# Recognizing a loop of ribosome-binding factor A

A lysine projects from a loop of ribosome-binding factor A from Anaeromyxobacter, offering a binder both a long hydrocarbon stem and a charged tip. A proline lies two residues along, and neighboring helices add a phenylalanine and several charged side chains. The binder facing this site is an antibody Fv.

Target sequence: MSTHSRPARVAEEFRHGLADVIARGLKDPRVTGFITVTGAKMSPDLKEVTAYVSIHAEDAERERTLEGLKAASTFLQREVARSLRLRHTPHLRFVYDESVARGDRIERLLKEAREKDSHGES

Starting antibody: VH: QVQLVQSGAEVKKPGASVKVSCKASGYTSTSSIMHWVRQAPGQGLEWMGYIIPSVDLIKYHQNFKDRVTMTRDTSISTAYMELSRLRSDDTAVYYCARTREDDPENLSFGYWGQGTTVTVSS VL: DIVMSQSPSSLSASVGDRVTITCKSSQSLLYSIIGMYALAWYQQKPGKSPKLLIYWAYYRESGVPDRFSGSGSGTDFTLTISSLQPEDFATYYCQQYYNGFTFGQGTKLEIK

Co-folded model of the target and the binder:
Amino acid sequence: MSTHSRPARVAEEFRHGLADVIARGLKDPRVTGFITVTGAKMSPDLKEVTAYVSIHAEDAERERTLEGLKAASTFLQREVARSLRLRHTPHLRFVYDESVARGDRIERLLKEAREKDSHGES
Amino acid sequence: QVQLVQSGAEVKKPGASVKVSCKASGYTSTSSIMHWVRQAPGQGLEWMGYIIPSVDLIKYHQNFKDRVTMTRDTSISTAYMELSRLRSDDTAVYYCARTREDDPENLSFGYWGQGTTVTVSS
Amino acid sequence: DIVMSQSPSSLSASVGDRVTITCKSSQSLLYSIIGMYALAWYQQKPGKSPKLLIYWAYYRESGVPDRFSGSGSGTDFTLTISSLQPEDFATYYCQQYYNGFTFGQGTKLEIK
């Protein structure tokens, strides 16, 4: 029985550290959206990490914020690895997490439907 | 070696407009920030604004926002600054300047153009 | 806007002198992610464009002589030239890049 806990534990520590660094604020002017680090996945050899993010912003702001995050990946992987005292800095890549944006869209549609029903009954 | 080459000197009358160009060479990325800075004769440096050519993100200093337009043509690695409704106190040397590419969080101005003298006289 | 105040406005010194120029910001320039100050120093010789000397308050740009050094913390920063050379005749500007971009008014250094 292999323990998959080591890459998973490091991935969770990396997710938390990444969220902390991003929360303190990047100075790149492209990065203005509200960013949530929703997950991370670490390769078995700990050389690659994928961070899943969602960005709460209008479409254009979202796109440039994601571009700015991707441009900062070398900076971010170094700072997070340093704070976690990792022996080797994993290569960080970002994947946009559509699930949060989908949830927000569903909530808006439900709110609009309730308002329409309430208005129509009166 | 990154070089910023600006358009030549201009002599203008009050009320006219001037458009200064800044061409980047020796480097092809459009992700760094291009700033515009002016210096009146015998005076200090005055930041006018920036453009990020890759995402067409622009910020003007409040003192210039009603008269300045910054644009770019990424196909020829060139940024432009246009100042309208010129006054005699717009007589200055106009510089383009660029942030370093190797650290997007370091927003200092690592590269400067040679300057473009704009003289506004009747 | 973060205000940057330089002193002195001008000074004269002899070749070989140690020269200090100070710069004060209206608020802290500390970039907490890396623990450094978002402060730069530039040199501008007559008729030339500015040249970056120091970034992150302490780090010399490539090609800048060892006699130039930056120091300070919080809101108070200093550029030091440890042994003044004839080619150091110039105007020196500090600049913050913490929030927006603001230059100090400049310090003109004349060599006797």

Numbering is sequential along each chain and follows no antibody convention. At the outset, heavy-chain CDR-H1 and CDR-H2 gather around target P29, while CDR-H3 and the light chain meet target K27. All structures and binding effects described here are computed, and none has been tested by experiment.

## 1. Light-chain I34T

Light-chain I34, in CDR-L1, rests against target F75 and E79. Modeling I34T suggests better binding to the target, and this candidate becomes the running best.

Threonine keeps the contact with F75 and gives up the one with E79. A smaller, partly polar side chain may be better suited to this boundary between an aromatic ring and a charged surface.

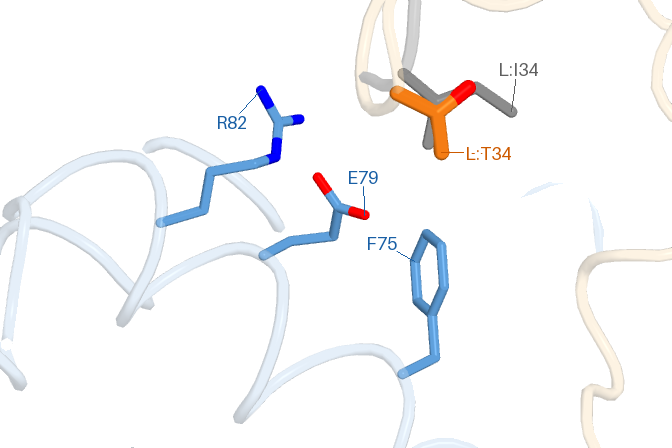
Light-chain I34T, with the old side chain in gray, the new one in orange and target F75, E79 and R82 in blue. Throughout, dashed lines are the polar contacts of just the one model drawn; the discussion ignores those that don't recur across predictions.

## 2. Light-chain I33Y

In the running best, light-chain I33 of CDR-L1 nestles among target V21, R24, L26, F75 and E79, and its backbone hydrogen-bonds to R82. The bottom line on I33Y is much poorer predicted binding, so isoleucine stays.

The candidate has no dependable bound structure. The long, rigid tyrosine is probably too large for the space that isoleucine fills.

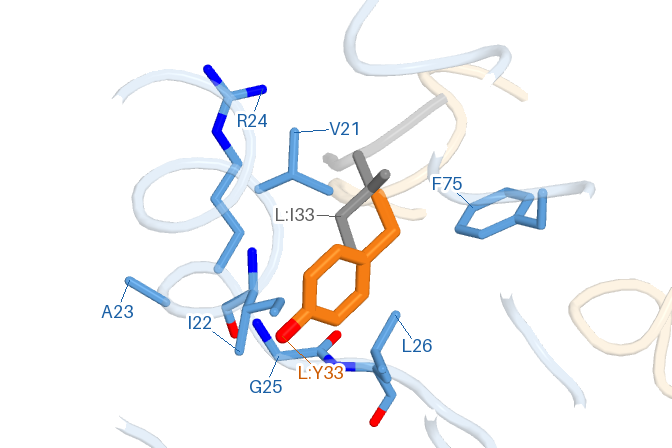
Light-chain I33Y laid onto the earlier design's pose, near target V21, R24, L26 and F75.

## 3. Heavy-chain E105Q

Heavy-chain E105, in CDR-H3, touches target L26, K27 and F75 and hydrogen-bonds to the backbone of K27 and D28. The expectation is that E105Q leaves binding about unchanged, and the running best keeps glutamate.

Glutamine preserves the hydrogen bonds and the contacts with L26 and F75, though it no longer lies against K27. Elsewhere, light-chain Y31 reaches target F75 and heavy-chain P104 leaves target A72. Hydrogen bonding appears to matter more here than negative charge.

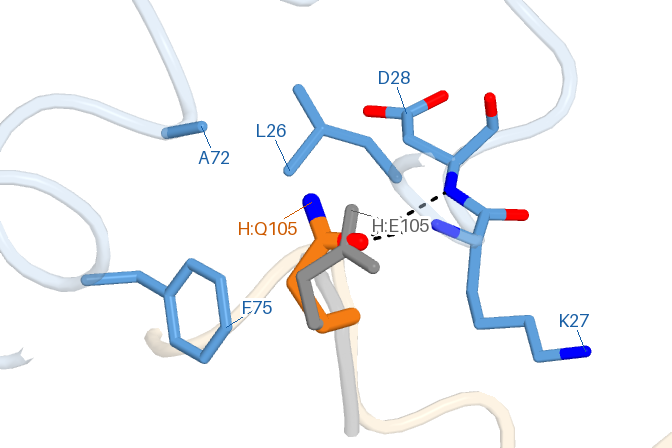
Heavy-chain E105Q beside target L26, K27, D28, A72 and F75.

## 4. Heavy-chain I33T

Heavy-chain I33, in CDR-H1, sits against the ring of target P29. The I33T variant is predicted to underperform the running best by a wide margin and is set aside.

Its position on the target is uncertain. A proline ring presents a nonpolar face, so a shorter side chain bearing a hydroxyl likely covers less of it and buries a polar group without a partner.

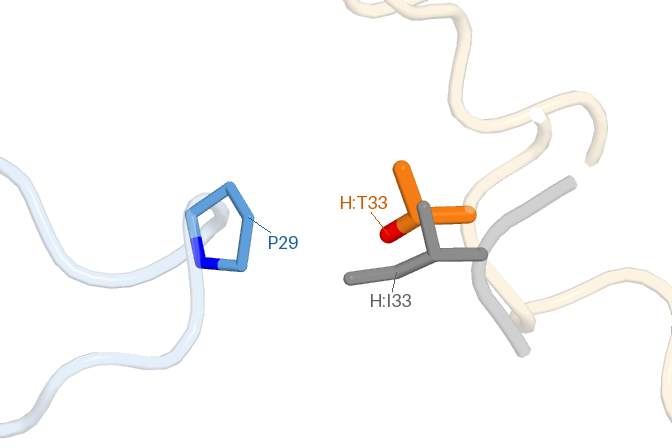
Heavy-chain I33T next to target P29.

## 5. Heavy-chain I52N + light-chain T34M

Heavy-chain I52, in CDR-H2, contacts target P29 and R30, while light-chain T34 contacts target F75. If I52N + T34M is made, the antibody is expected to bind far worse, so neither substitution is kept.

No reliable complex emerges. Asparagine may spoil the nonpolar cover over P29, or methionine may crowd F75, but the paired change cannot separate these effects.

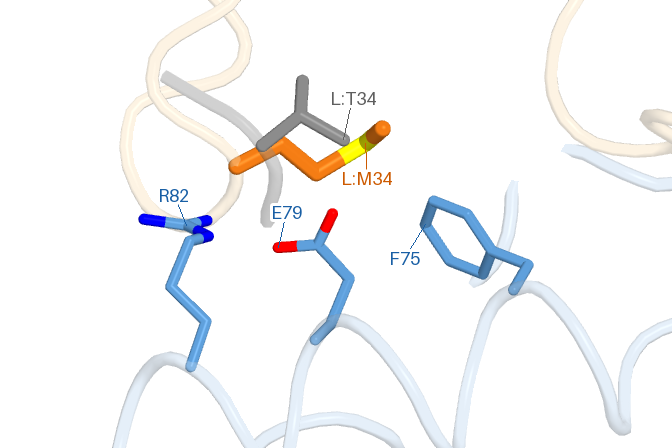
Light-chain T34M laid onto the earlier design's pose, with target F75, E79 and R82.

## 6. Light-chain I33E

This substitution puts an acid at light-chain I33, whose side chain meets target V21, R24, L26, F75 and E79. Modeling I33E points to much poorer binding, and the running best stands.

The new contacts cannot be assigned with confidence. Although R24 might seem to invite a salt bridge, the patch probably behaves as a hydrophobic recess, where a carboxylate would lose its water and could be repelled by E79.

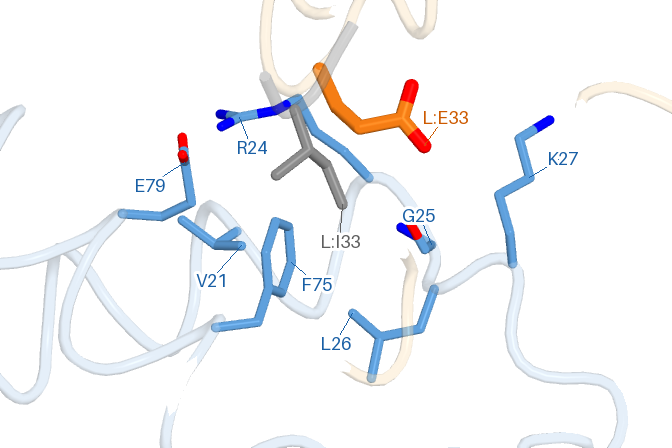
Light-chain I33E among target V21, R24, L26, F75 and E79.

## 7. Heavy-chain I33S

Serine replaces heavy-chain I33, the CDR-H1 contact with target P29. The computed verdict on I33S is far weaker binding, and isoleucine is retained.

As with threonine, the antibody finds no well-defined placement. The two results together suggest that this position needs nonpolar bulk against the proline.

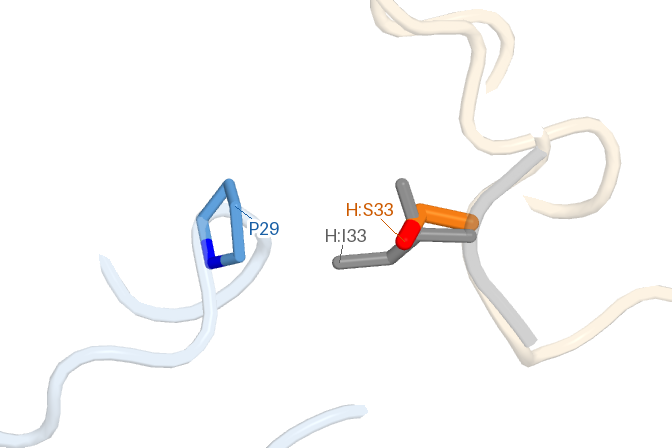
Heavy-chain I33S laid onto the earlier design's pose, beside target P29.

## 8. Light-chain Y98D

Light-chain Y98, in CDR-L3, lies along target K27 and hydrogen-bonds to it through its own backbone. The prediction is that Y98D greatly strengthens binding. It joins light-chain I34T in the running best.

Aspartate keeps the backbone hydrogen bond and forms a salt bridge with K27. Light-chain Y31 also gains contact with target F75, while heavy-chain S54 loses its hydrogen bond to target E67 and heavy-chain P104 parts from target A72. Pairing the lysine's charge plausibly outweighs these losses.

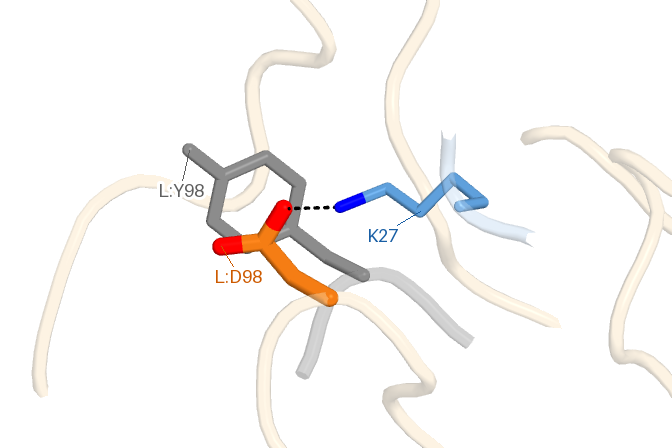
Light-chain Y98D next to target K27.

## 9. Heavy-chain L57I + light-chain I33L

Each substitution exchanges a side chain for its isomer. Heavy-chain L57, in CDR-H2, touches target P29 and R64, and light-chain I33 touches target V21, R24, L26, F75 and E79. In predicted binding, the L57I + I33L variant falls far short of the running best and is dropped.

There is no trustworthy bound arrangement to inspect. Moving a branch point may upset a close fit at either position, and this candidate alone does not say which.

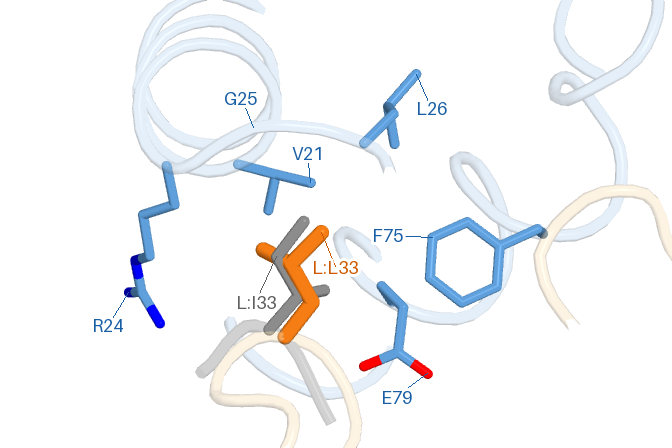
Light-chain I33L, from the paired substitution, with target V21, R24, L26, F75 and E79.

## 10. Heavy-chain E105I

Heavy-chain E105 still contacts target L26, K27 and F75 and hydrogen-bonds to the main chain of K27 and D28. With E105I, the antibody is predicted to bind much worse, and the substitution is not carried forward.

The modeled complex is poorly defined. Unlike glutamate and glutamine, isoleucine has no side-chain group that can hydrogen-bond to the loop, which is the likely cause.

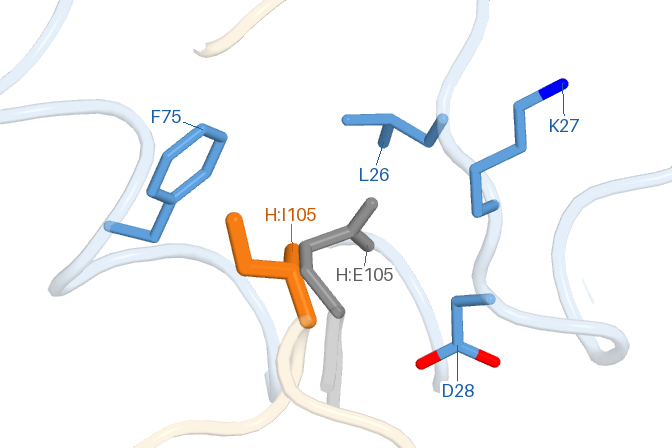
Heavy-chain E105I with target L26, K27, D28 and F75.

## 11. Light-chain I33W

Tryptophan takes the place of light-chain I33, amid target V21, R24, L26, F75 and E79. Calculation suggests far poorer binding for I33W, leaving the running best as it is.

No convincing binding mode is found. As with tyrosine, a large ring probably overfills the recess, however hydrophobic it is.

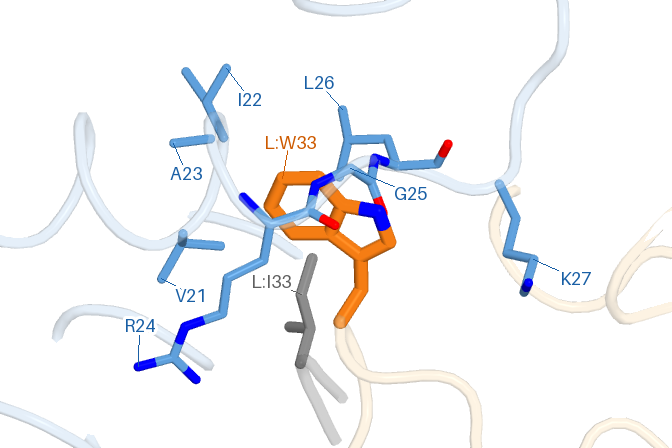
Light-chain I33W laid onto the earlier design's pose, along target V21 through K27.

## 12. Light-chain I33L

Leucine is now the sole change, at the light-chain I33 position bordered by target V21, R24, L26, F75 and E79. The net prediction for I33L is a large loss of binding, so isoleucine remains.

Leucine still reaches V21, R24 and F75 but loses L26 and E79. Since its volume matches that of isoleucine, the recess seems to select for shape. This substitution could account for the result of candidate 9, and the effect of heavy-chain L57I remains unknown.

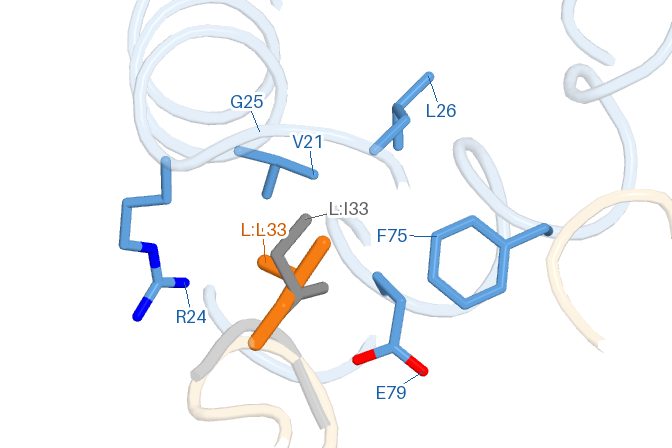
Light-chain I33L alone, with target V21, R24, L26, F75 and E79.

## 13. Heavy-chain T30D + E105Q

Heavy-chain T30, in CDR-H1, has no persistent contact with the target. Heavy-chain E105 meets target L26, K27 and F75 and bonds to the backbone of K27 and D28. The estimate is that T30D + E105Q strengthens binding, and both enter the running best.

D30 likewise makes no lasting contact. Q105 keeps the hydrogen bonds and its packing against L26 and F75, and light-chain Y31 gains a hydrogen bond to the backbone of target G25. That bond may help, as may long-range attraction between D30 and the target's basic residues. E105Q alone is neutral in candidate 3, but that design lacks light-chain Y98D, so neither substitution can take sole credit.

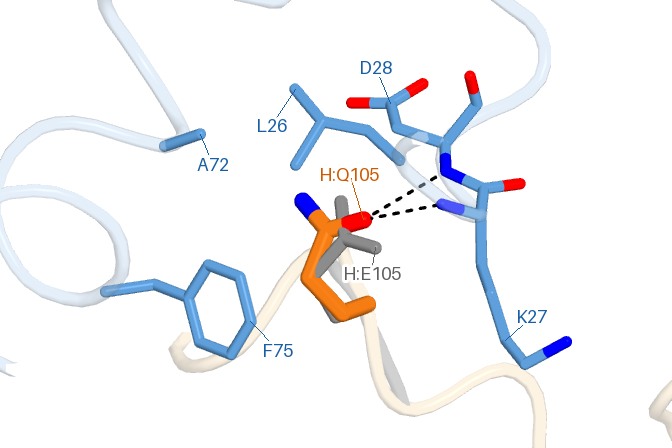
Heavy-chain E105Q, from the paired substitution, with target L26, K27, D28, A72 and F75.

## 14. Light-chain Y97Q

Light-chain Y97, in CDR-L3, only grazes target K27. The Y97Q variant's modeled binding trails the running best by a long way, and tyrosine is kept.

Glutamine is just as marginal a contact. However, heavy-chain Q105 loses its hydrogen bond to the backbone of target D28, and the backbone of light-chain D98 loses its bond to K27, although light-chain I33 regains target L26. The tyrosine may act indirectly, bracing the loops that hold the lysine.

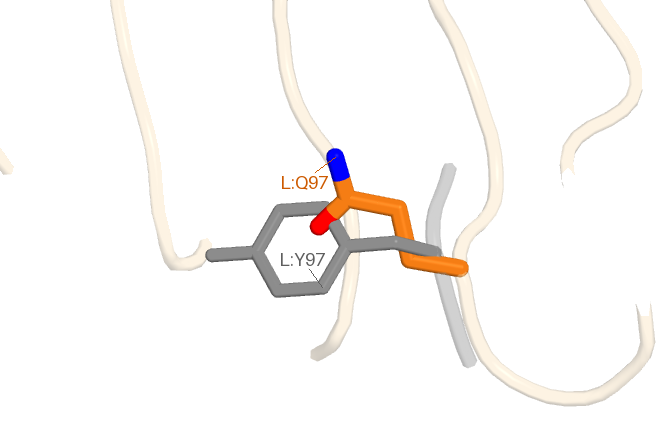
Light-chain Y97Q, with no target residue near enough to be drawn.

## 15. Heavy-chain V55T

Heavy-chain V55, in CDR-H2, leans on target R30 and R64. If V55T is made, the antibody is expected to bind about equally well, and the running best keeps valine.

Threonine touches both arginines too. It has nearly the shape of valine, and its hydroxyl is probably tolerated in these polar surroundings.

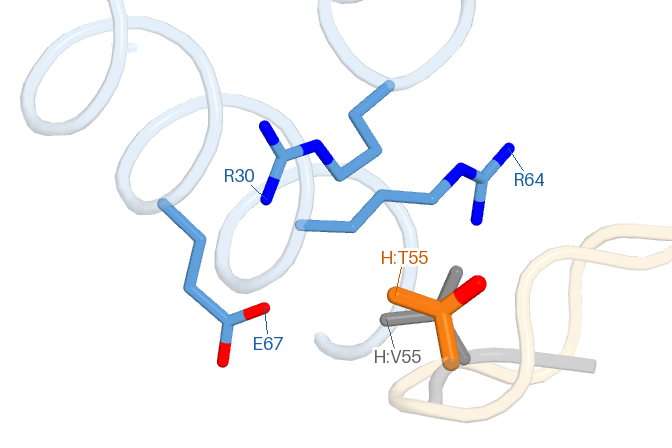
Heavy-chain V55T near target R30, R64 and E67.

## The final design

The best design overall is candidate 13, carrying heavy-chain T30D + E105Q and light-chain I34T + Y98D. Its predicted binding is far better than that of the starting antibody, and its interface is modeled with confidence.

Final antibody: VH: QVQLVQSGAEVKKPGASVKVSCKASGYTSDSSIMHWVRQAPGQGLEWMGYIIPSVDLIKYHQNFKDRVTMTRDTSISTAYMELSRLRSDDTAVYYCARTREDDPQNLSFGYWGQGTTVTVSS VL: DIVMSQSPSSLSASVGDRVTITCKSSQSLLYSITGMYALAWYQQKPGKSPKLLIYWAYYRESGVPDRFSGSGSGTDFTLTISSLQPEDFATYYCQQYDNGFTFGQGTKLEIK

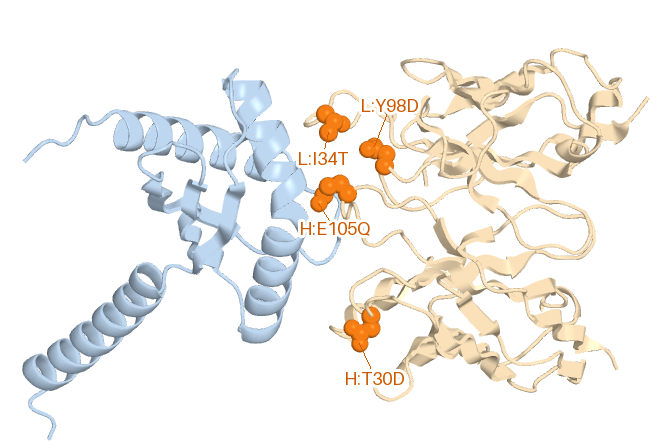
The whole final complex, with the target in pale blue, the antibody in pale orange and the side chains that differ from the start as orange spheres.

## What this target wants from a binder

The predictions favor polar recognition of the loop around target K27. Light-chain position 98 does better with an aspartate that pairs with the lysine, and heavy-chain position 105 needs a hydrogen-bonding side chain, glutamine or glutamate, for the loop's backbone. Light-chain Y97 is worth preserving despite its slight contact.

On either side, they favor closely fitted nonpolar groups. Heavy-chain I33 covers target P29 alongside heavy-chain Y50, I52 and L57. Light-chain I33 fills the recess by target V21, R24 and F75, with a small threonine preferred next to it at position 34. Heavy-chain position 55 accepts valine or threonine.

The predictions argue against small polar residues at heavy-chain 33, isoleucine at heavy-chain 105 and glutamine at light-chain 97. At light-chain 33 they disfavor aromatic rings, an acid and even leucine.